# Shaping a minibinder to the ribonuclease P protein

A phenylalanine on a helix of the ribonuclease P protein component from Bacteroidota presents its ring to the designed binder. Around it lie hydrophobic side chains, the strands of a sheet and several lysines and arginines. The binder is a helical miniprotein of 81 residues.

Target sequence: MKFDLKKSERIHHRDEIQMLFTKGKTFVDFPFRVIYLSVPKETEAVKIAVSIPKKKIKKAVDRNLLKRRTKEAYRLNKHSLKSAIAKQEFTLLIMFIFQSKEILPFMEIQDKINRILLRLEKLYGKTD

Starting binder: SLKEELEEELTKIDDETQRLGKKFFKEAEKEVKEMLKKGEITEDEKDETLIDLTVEKLVEVLAPKQGKKIEIQKALEKLEQ

Backbone model:
Amino acid sequence: MKFDLKKSERIHHRDEIQMLFTKGKTFVDFPFRVIYLSVPKETEAVKIAVSIPKKKIKKAVDRNLLKRRTKEAYRLNKHSLKSAIAKQEFTLLIMFIFQSKEILPFMEIQDKINRILLRLEKLYGKTD
Amino acid sequence: SLKEELEEELTKIDDETQRLGKKFFKEAEKEVKEMLKKGEITEDEKDETLIDLTVEKLVEVLAPKQGKKIEIQKALEKLEQ
Repeated sequence: MKFDLKKSERIHHRDEIQMLFTKGKTFVDFPFRVIYLSVPKETEAVKIAVSIPKKKIKKAVDRNLLKRRTKEAYRLNKHSLKSAIAKQEFTLLIMFIFQSKEILPFMEIQDKINRILLRLEKLYGKTD
Repeated sequence: SLKEELEEELTKIDDETQRLGKKFFKEAEKEVKEMLKKGEITEDEKDETLIDLTVEKLVEVLAPKQGKKIEIQKALEKLEQ
């Protein structure tokens, strides 16, 4: 099982970004707002983006730290969701938007990311 | 019915969220083009900047709507129990 996070697993095409912000569904599991959308199937089952708003976290070094912690939490916990979506005829786009003004420790971020990923897995496991 | 009224309110919130998302994405896209032109960002930074600018605009206006959406979703869960 590989725990890397390749560039292909990140949202970076302008059209994907546009679709996510214009058609994406949302929920909140504080400290994250999650925007997600199923799109026509690509090689990757799941693609992610992470955004840490300046209005929440003022210092760039702190935003970079939180972004890395969030990506790490995803990287370590992504496989169950990826396996579930790989069976489907679509690719899932997920954006994690940090909503807290506090710098959270890795374990707290990981717990929340894992809950979000399980929620999404459950949502798409019922799409019959 | 109460269920239908709650579902209609959720739809209105989601429609407004999509409308604002489209608006703010277009605004952020114009800003990114200008920043590239001025050399303030590189091409490699374009997509991340586009995401971050769009999010900054959305965060300010979505907070009140999210509270209402959560309340409606909880109410719908109770009706379906």

Structures and outcomes here are computed rather than measured, so every verdict on binding is a prediction from a modeled interface. Each mutant is made from, and compared with, the best design so far, called the working design.

At the start, the binder's second helix lays Thr54, Val55 and Leu58 against that ring, target Phe21, while its first helix rests Phe25 on target Arg14, Ile17 and Gln18.

## Around the target's phenylalanine

Met35Lys/Val55Ala/Gln66Ser comes out ahead in the prediction. Binder Val55 touches target Phe21, Ser51, Pro53 and Ile97, whereas alanine keeps only Phe21 and Ile97. Ser66 preserves the hydrogen bond to target Arg33 but gives up packing on Val28, and position 35 has no steady contact in either form. Elsewhere, binder Gln18 gains packing and a backbone hydrogen bond with target Lys23. Smaller side chains may let the helices settle closer, though no single change can take the credit. All three enter the working design.

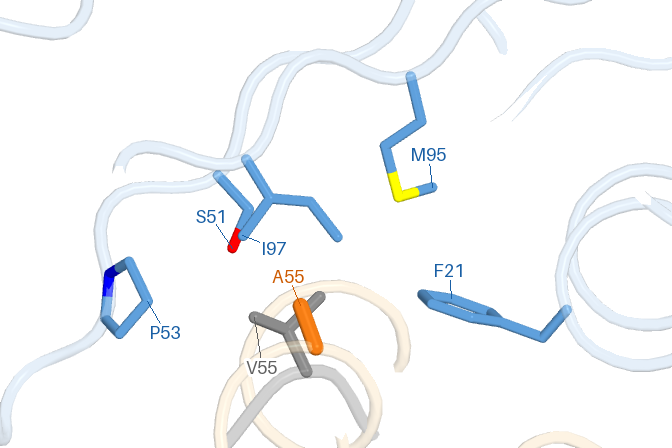
Val55Ala beside target Phe21, Ser51, Pro53 and Ile97, with the old side chain gray, the new one orange and target residues blue. Each close-up shows one of several predicted models, with close polar atoms joined by dashes; some don't hold up in repeat predictions, and the text doesn't count them.

Lys22Asn is predicted to weaken binding. Like the lysine, the asparagine packs on target Thr22, and it adds a hydrogen bond to target Gln18. However, binder Gln18 loses its bond to the target's Lys23 backbone, and packing on target Ile17 and Lys55 thins. The new bond apparently does not repay these losses, and Lys22 stays.

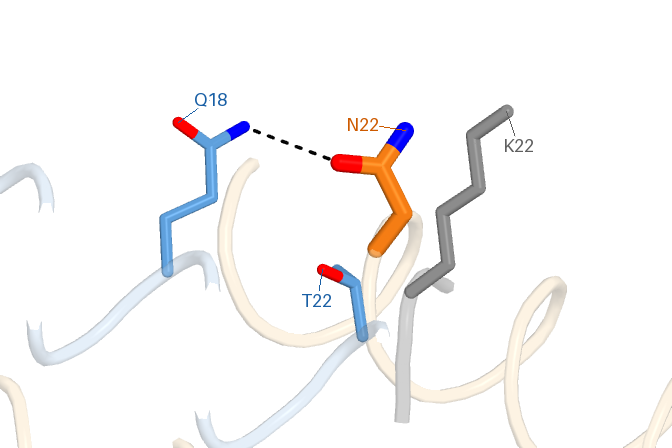
Lys22Asn with target Gln18 and Thr22.

With Gly21Ala, predicted binding is reduced. The binder's glycine only grazes target Phe21 and Thr22. Alanine packs on the ring, but binder Gln18 lets go of target Lys23, suggesting that even a methyl group disturbs the close approach of the helices.

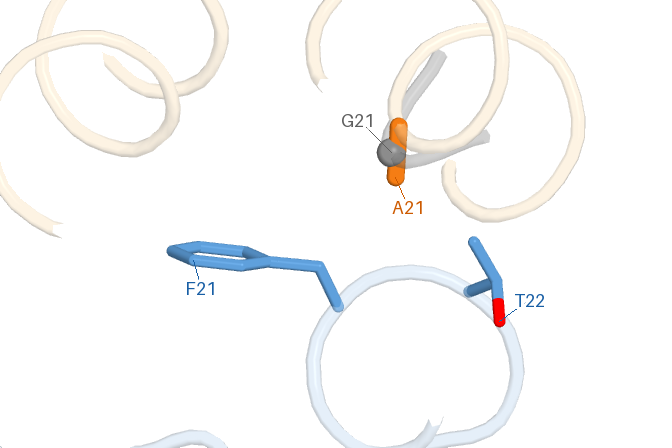
Gly21Ala with target Phe21 and Thr22.

Phe25Tyr/Ile51Trp/Asp52Ala falls far behind in the prediction, with no reliable bound arrangement. The changes enlarge both Phe25 and Ile51, which packs on target Ile17 and Met95. They also remove the carboxylate that hydrogen-bonds to target Ser51 and pairs with Lys67. Crowding and lost polar contacts are both plausible causes.

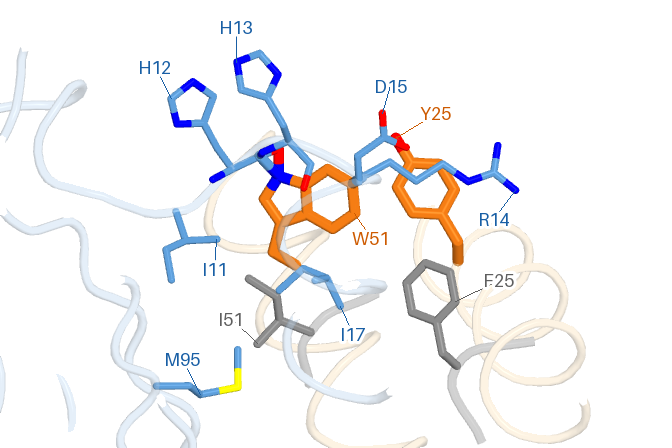
Ile51Trp and Phe25Tyr near target His12, Arg14, Ile17 and Met95.

For Ile51Trp/Ala55Ile/Glu60Tyr, predicted binding is sharply reduced, and again the binder cannot be placed with confidence. Bulk is added at positions facing target Ile17, Met95, Phe21 and Ile97, and the salt bridge from Glu60 to target Lys55 is forfeited. Trp51 is a suspect because it also appears in the previous mutant, but it is never tested alone.

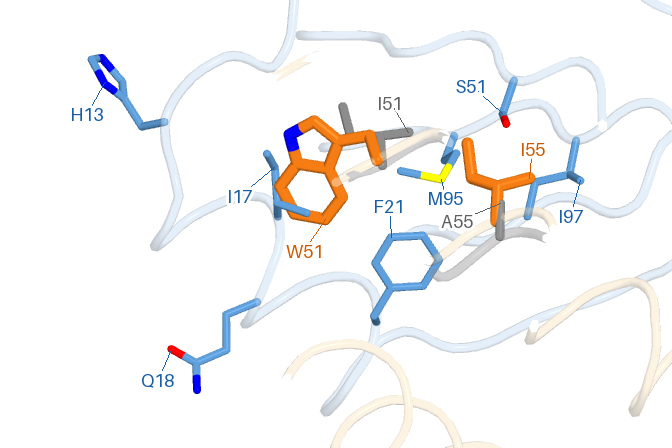
Ile51Trp and Ala55Ile, laid onto the earlier design's pose, near target Ile17, Phe21, Met95 and Ile97.

Leu58Met comes out behind in the prediction. Both side chains pack on target Phe21. Binder Glu29 gains packing on target Arg14, while contacts from binder Gln18 to target Lys23 and from binder Asp47 to target Ile17 lapse. Branched leucine may seat the ring better than flexible methionine does.

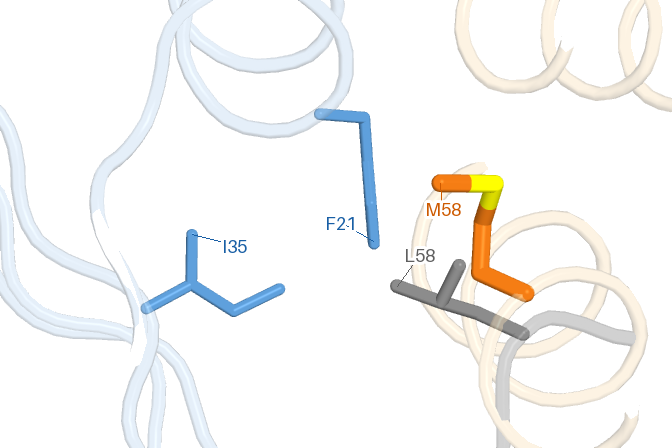
Leu58Met with target Phe21 and Ile35.

## The face of the first helix

Phe25His is predicted to weaken binding greatly. Histidine touches the same target residues, Arg14, Ile17 and Gln18, although hydrogen bonds to target Lys23 and Arg33 disappear elsewhere. The contacts alone hardly explain so large a drop. A smaller, more polar ring probably covers this greasy patch less well.

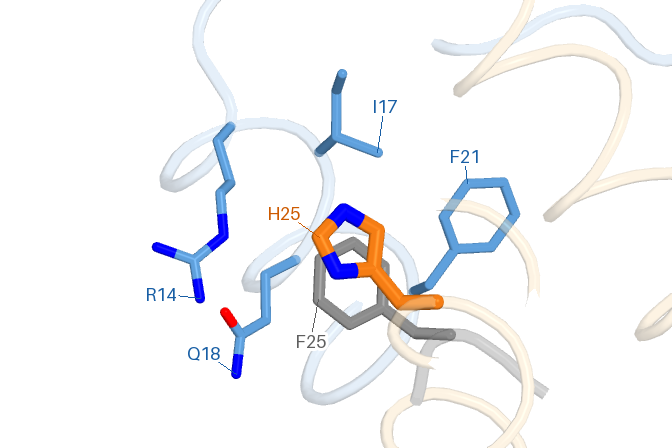
Phe25His with target Arg14, Ile17, Gln18 and Phe21.

Gly21Phe also lands far behind in the prediction. The binder shifts, and the new ring occupies the patch on target Arg14, Ile17 and Gln18 that Phe25 covers in the working design. New contacts form, including a salt bridge from binder Glu48 to target Lys71, but binder Gln18 and Lys22 lose their hold on target Lys23 and Thr22. The ring seems to fit only by displacing the helix.

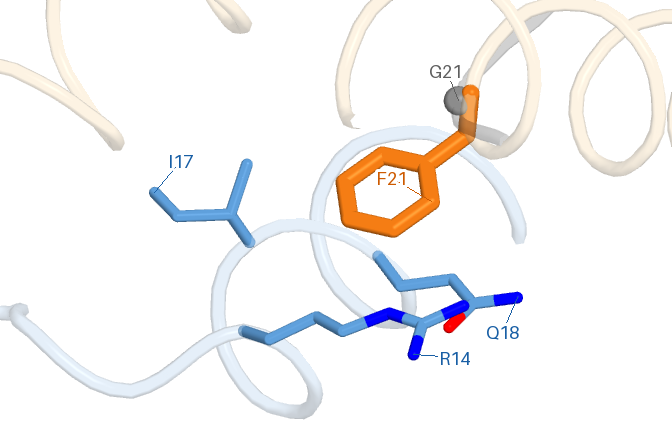
Gly21Phe, with the old binder laid onto the new pose, beside target Arg14, Ile17 and Gln18.

Predicted binding is greatly reduced by Phe25Gln, which yields no dependable model of the complex. A flexible amide replaces the flat surface that rests on target Ile17 and its neighbors. As with histidine, the likely cost is lost hydrophobic cover.

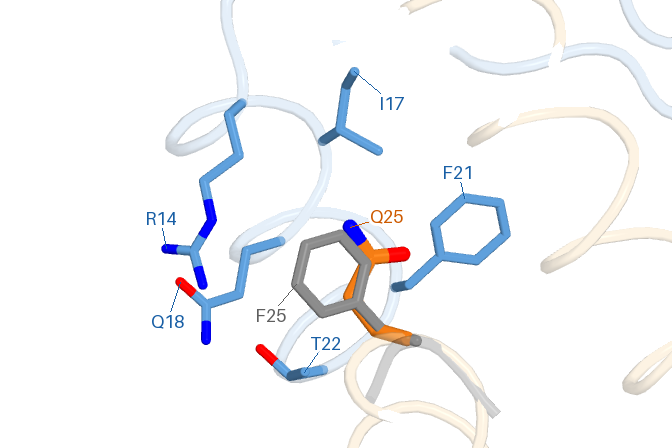
Phe25Gln, laid onto the earlier design's pose, near target Arg14, Ile17 and Gln18.

Phe25Leu/Leu50Met/Ser66Thr comes out far behind in the prediction. Leu25 reaches only target Gln18, and Met50 loses the contact that Leu50 makes with target Ile17. Thr66 keeps the hydrogen bond to target Arg33 and adds packing on Val28. Uncovering Ile17 from two sides is a reasonable explanation, though the changes cannot be separated.

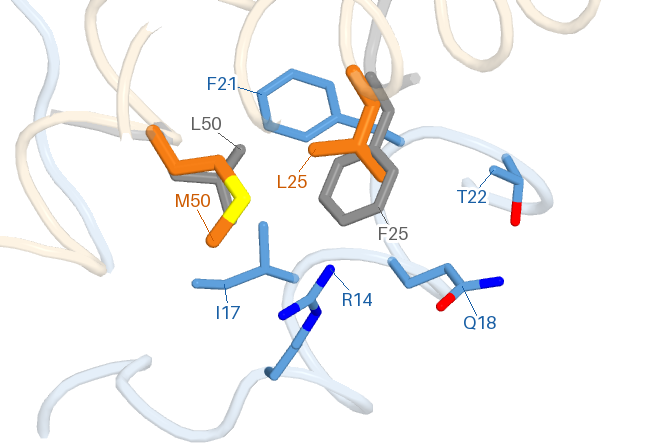
Phe25Leu and Leu50Met with target Arg14, Ile17 and Gln18.

Gly21Lys is predicted to weaken binding. The lysine packs on target Thr22, and binder Gln18 trades its contacts with target Lys23 for a bond to the Thr22 backbone. Alanine, phenylalanine and lysine all break the Lys23 contacts, which suggests that glycine suits this position by leaving room.

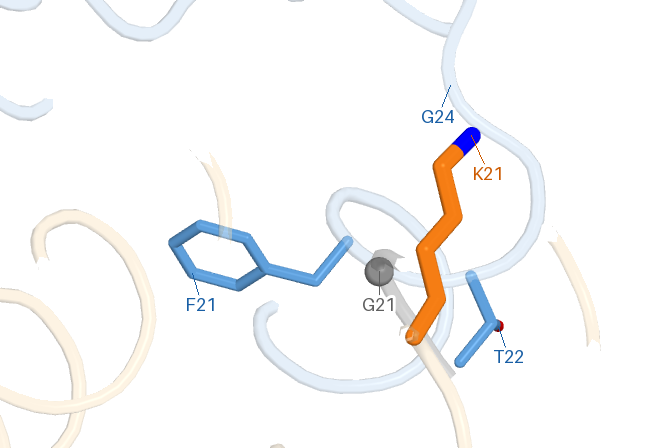
Gly21Lys with target Phe21, Thr22 and Gly24.

## The second helix and the target's sheet

With Ser66Asp, predicted binding is improved. The serine's hydrogen bond to target Arg33 becomes a salt bridge, and the aspartate also hydrogen-bonds to target Gln99. Some contacts with target Ile97 and Thr26 fade, as does a bond from the binder backbone to Arg33, but pairing a carboxylate with the arginine evidently outweighs them. Asp66 joins the working design.

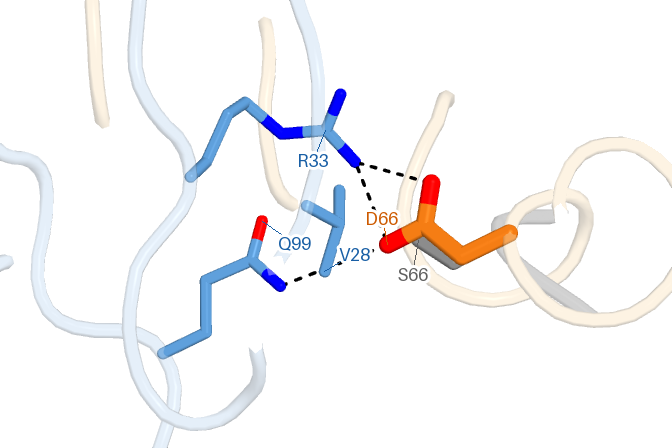
Ser66Asp with target Val28, Arg33 and Gln99.

Leu58Lys is predicted to weaken binding severely. Lysine still packs on target Phe21 and adds a hydrogen bond to its backbone, while packing on target Ile17, Arg33 and Lys55 is lost elsewhere. It probably gives up leucine's shape, as methionine does, and pays further for putting a charge in a hydrophobic spot.

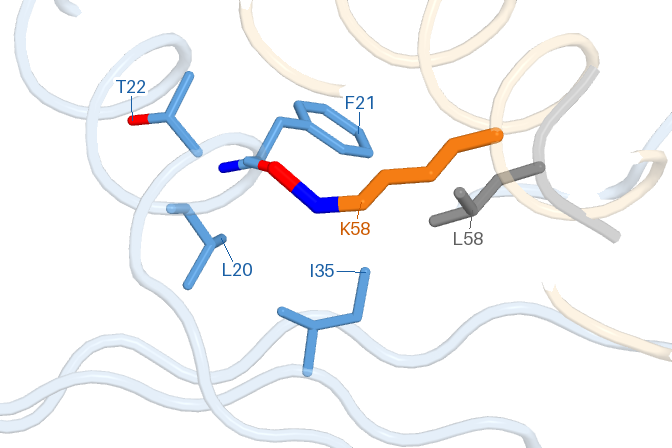
Leu58Lys with target Leu20, Phe21 and Ile35.

Phe25Leu/Asp47Trp/Val59Gln leaves predicted binding essentially unchanged. Leu25 again touches only target Gln18, but Trp47 spreads over target His12, Arg14 and Ile17, where Asp47 packs only on Ile17. Gln59 adds hydrogen bonds to target Arg33 and Gln99. With Leu50 still present, the tryptophan may replace the cover that Phe25 supplied, although no mutant isolates that effect. None of these changes is kept.

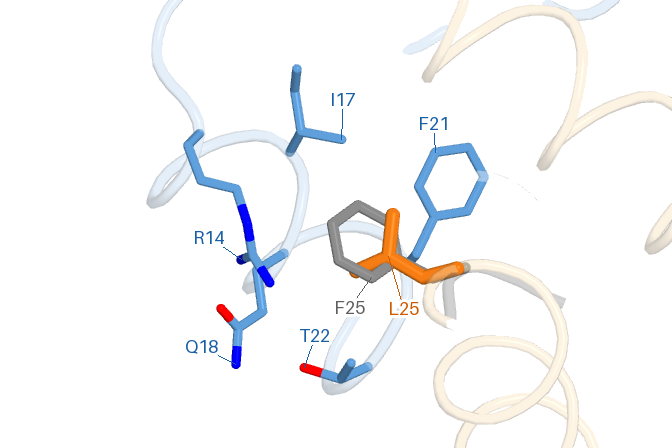
Phe25Leu with target Arg14, Ile17 and Gln18.

Ala55Arg drops far behind in the prediction. Arginine keeps the alanine's contacts with target Phe21 and Ile97, reaches Pro53 and hydrogen-bonds to Ser51. Its neighbors lose out: binder Asp52 gives up its salt bridge to target Lys67, and binder Glu56 its contacts with Pro53 and the Lys55 backbone. A long cation appears to crowd this already basic region.

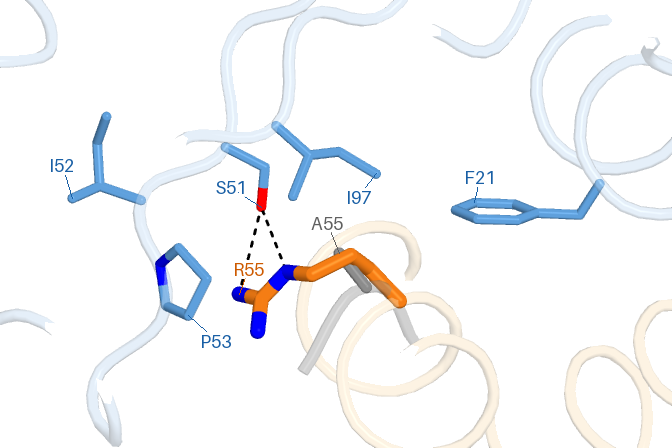
Ala55Arg with target Phe21, Ser51, Pro53 and Ile97.

Val59Asn comes out about level in the prediction. Valine packs on target Gln99, whereas asparagine hydrogen-bonds to Gln99 and Arg33 and packs on Ile97. The new bonds may merely repay the cost of stripping water from the amide. Val59 is retained.

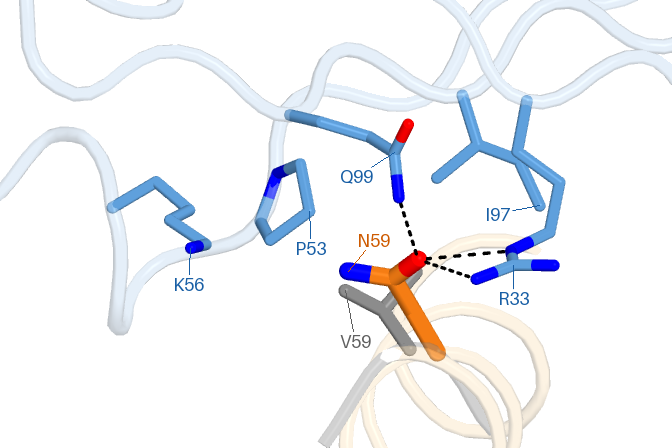
Val59Asn with target Arg33, Ile97 and Gln99.

Lys69His is predicted to strengthen binding. The lysine offers a hydrogen bond to the backbone of target Thr26, while histidine packs along Thr26, Phe27 and Val28. The first helix also engages this strand, with binder Asp14 packing on target Lys25 and bonding to the Thr26 backbone, and binder Thr17 packing on Thr26. A compact, largely neutral ring likely fits the strand better than a mobile cation. His69 is kept.

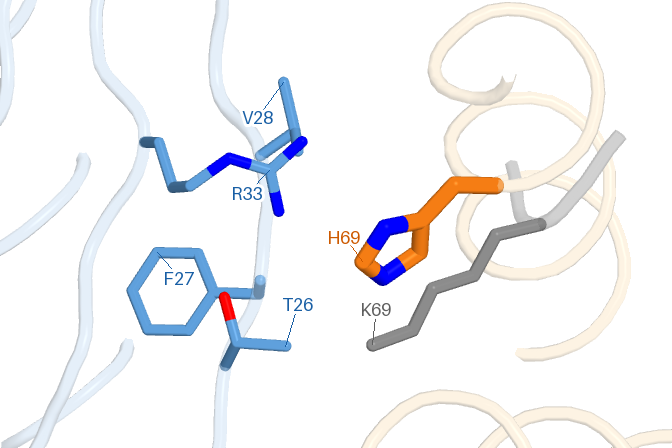
Lys69His with target Thr26, Phe27 and Val28.

## What the target asks of a binder

The best design carries Met35Lys/Val55Ala/Gln66Asp/Lys69His. It comes out far ahead of the start in the prediction, with a confidently modeled interface.

Final binder: SLKEELEEELTKIDDETQRLGKKFFKEAEKEVKEKLKKGEITEDEKDETLIDLTAEKLVEVLAPKDGKHIEIQKALEKLEQ

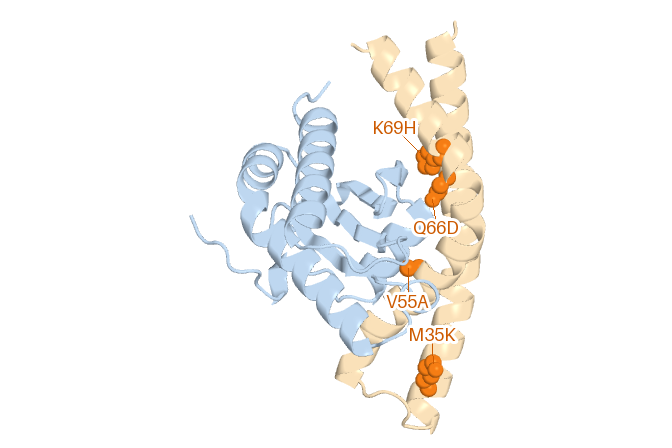
The whole final complex, with the target pale blue, the binder pale orange and side chains that differ from the start as orange spheres.

The predictions favor a hydrophobic center, with binder Phe25, Leu50 and Ile51 covering target Ile17, and Thr54, Ala55 and Leu58 enclosing target Phe21. They prefer leucine at binder position 58, glycine at 21 and, less certainly, a small residue at 55. Lysine is favored over asparagine at 22, while 59 accepts either valine or asparagine.

Around this center, the modeled interface matches acids to bases. Binder Glu29 pairs with target Arg14, Glu48 and Asp52 with Lys67, Glu60 with Lys55, Asp66 with Arg33, and Glu77 with Arg119. Of these, only Asp66 is tested by a single change. A histidine at binder position 69 extends the packing along the target's strand.

The predictions disfavor polar replacements for binder Phe25, positive charge at 55 or 58, and added bulk at 21 and possibly 51. They reward a new contact only when the surrounding fit holds up, so an extra hydrogen bond is not enough by itself.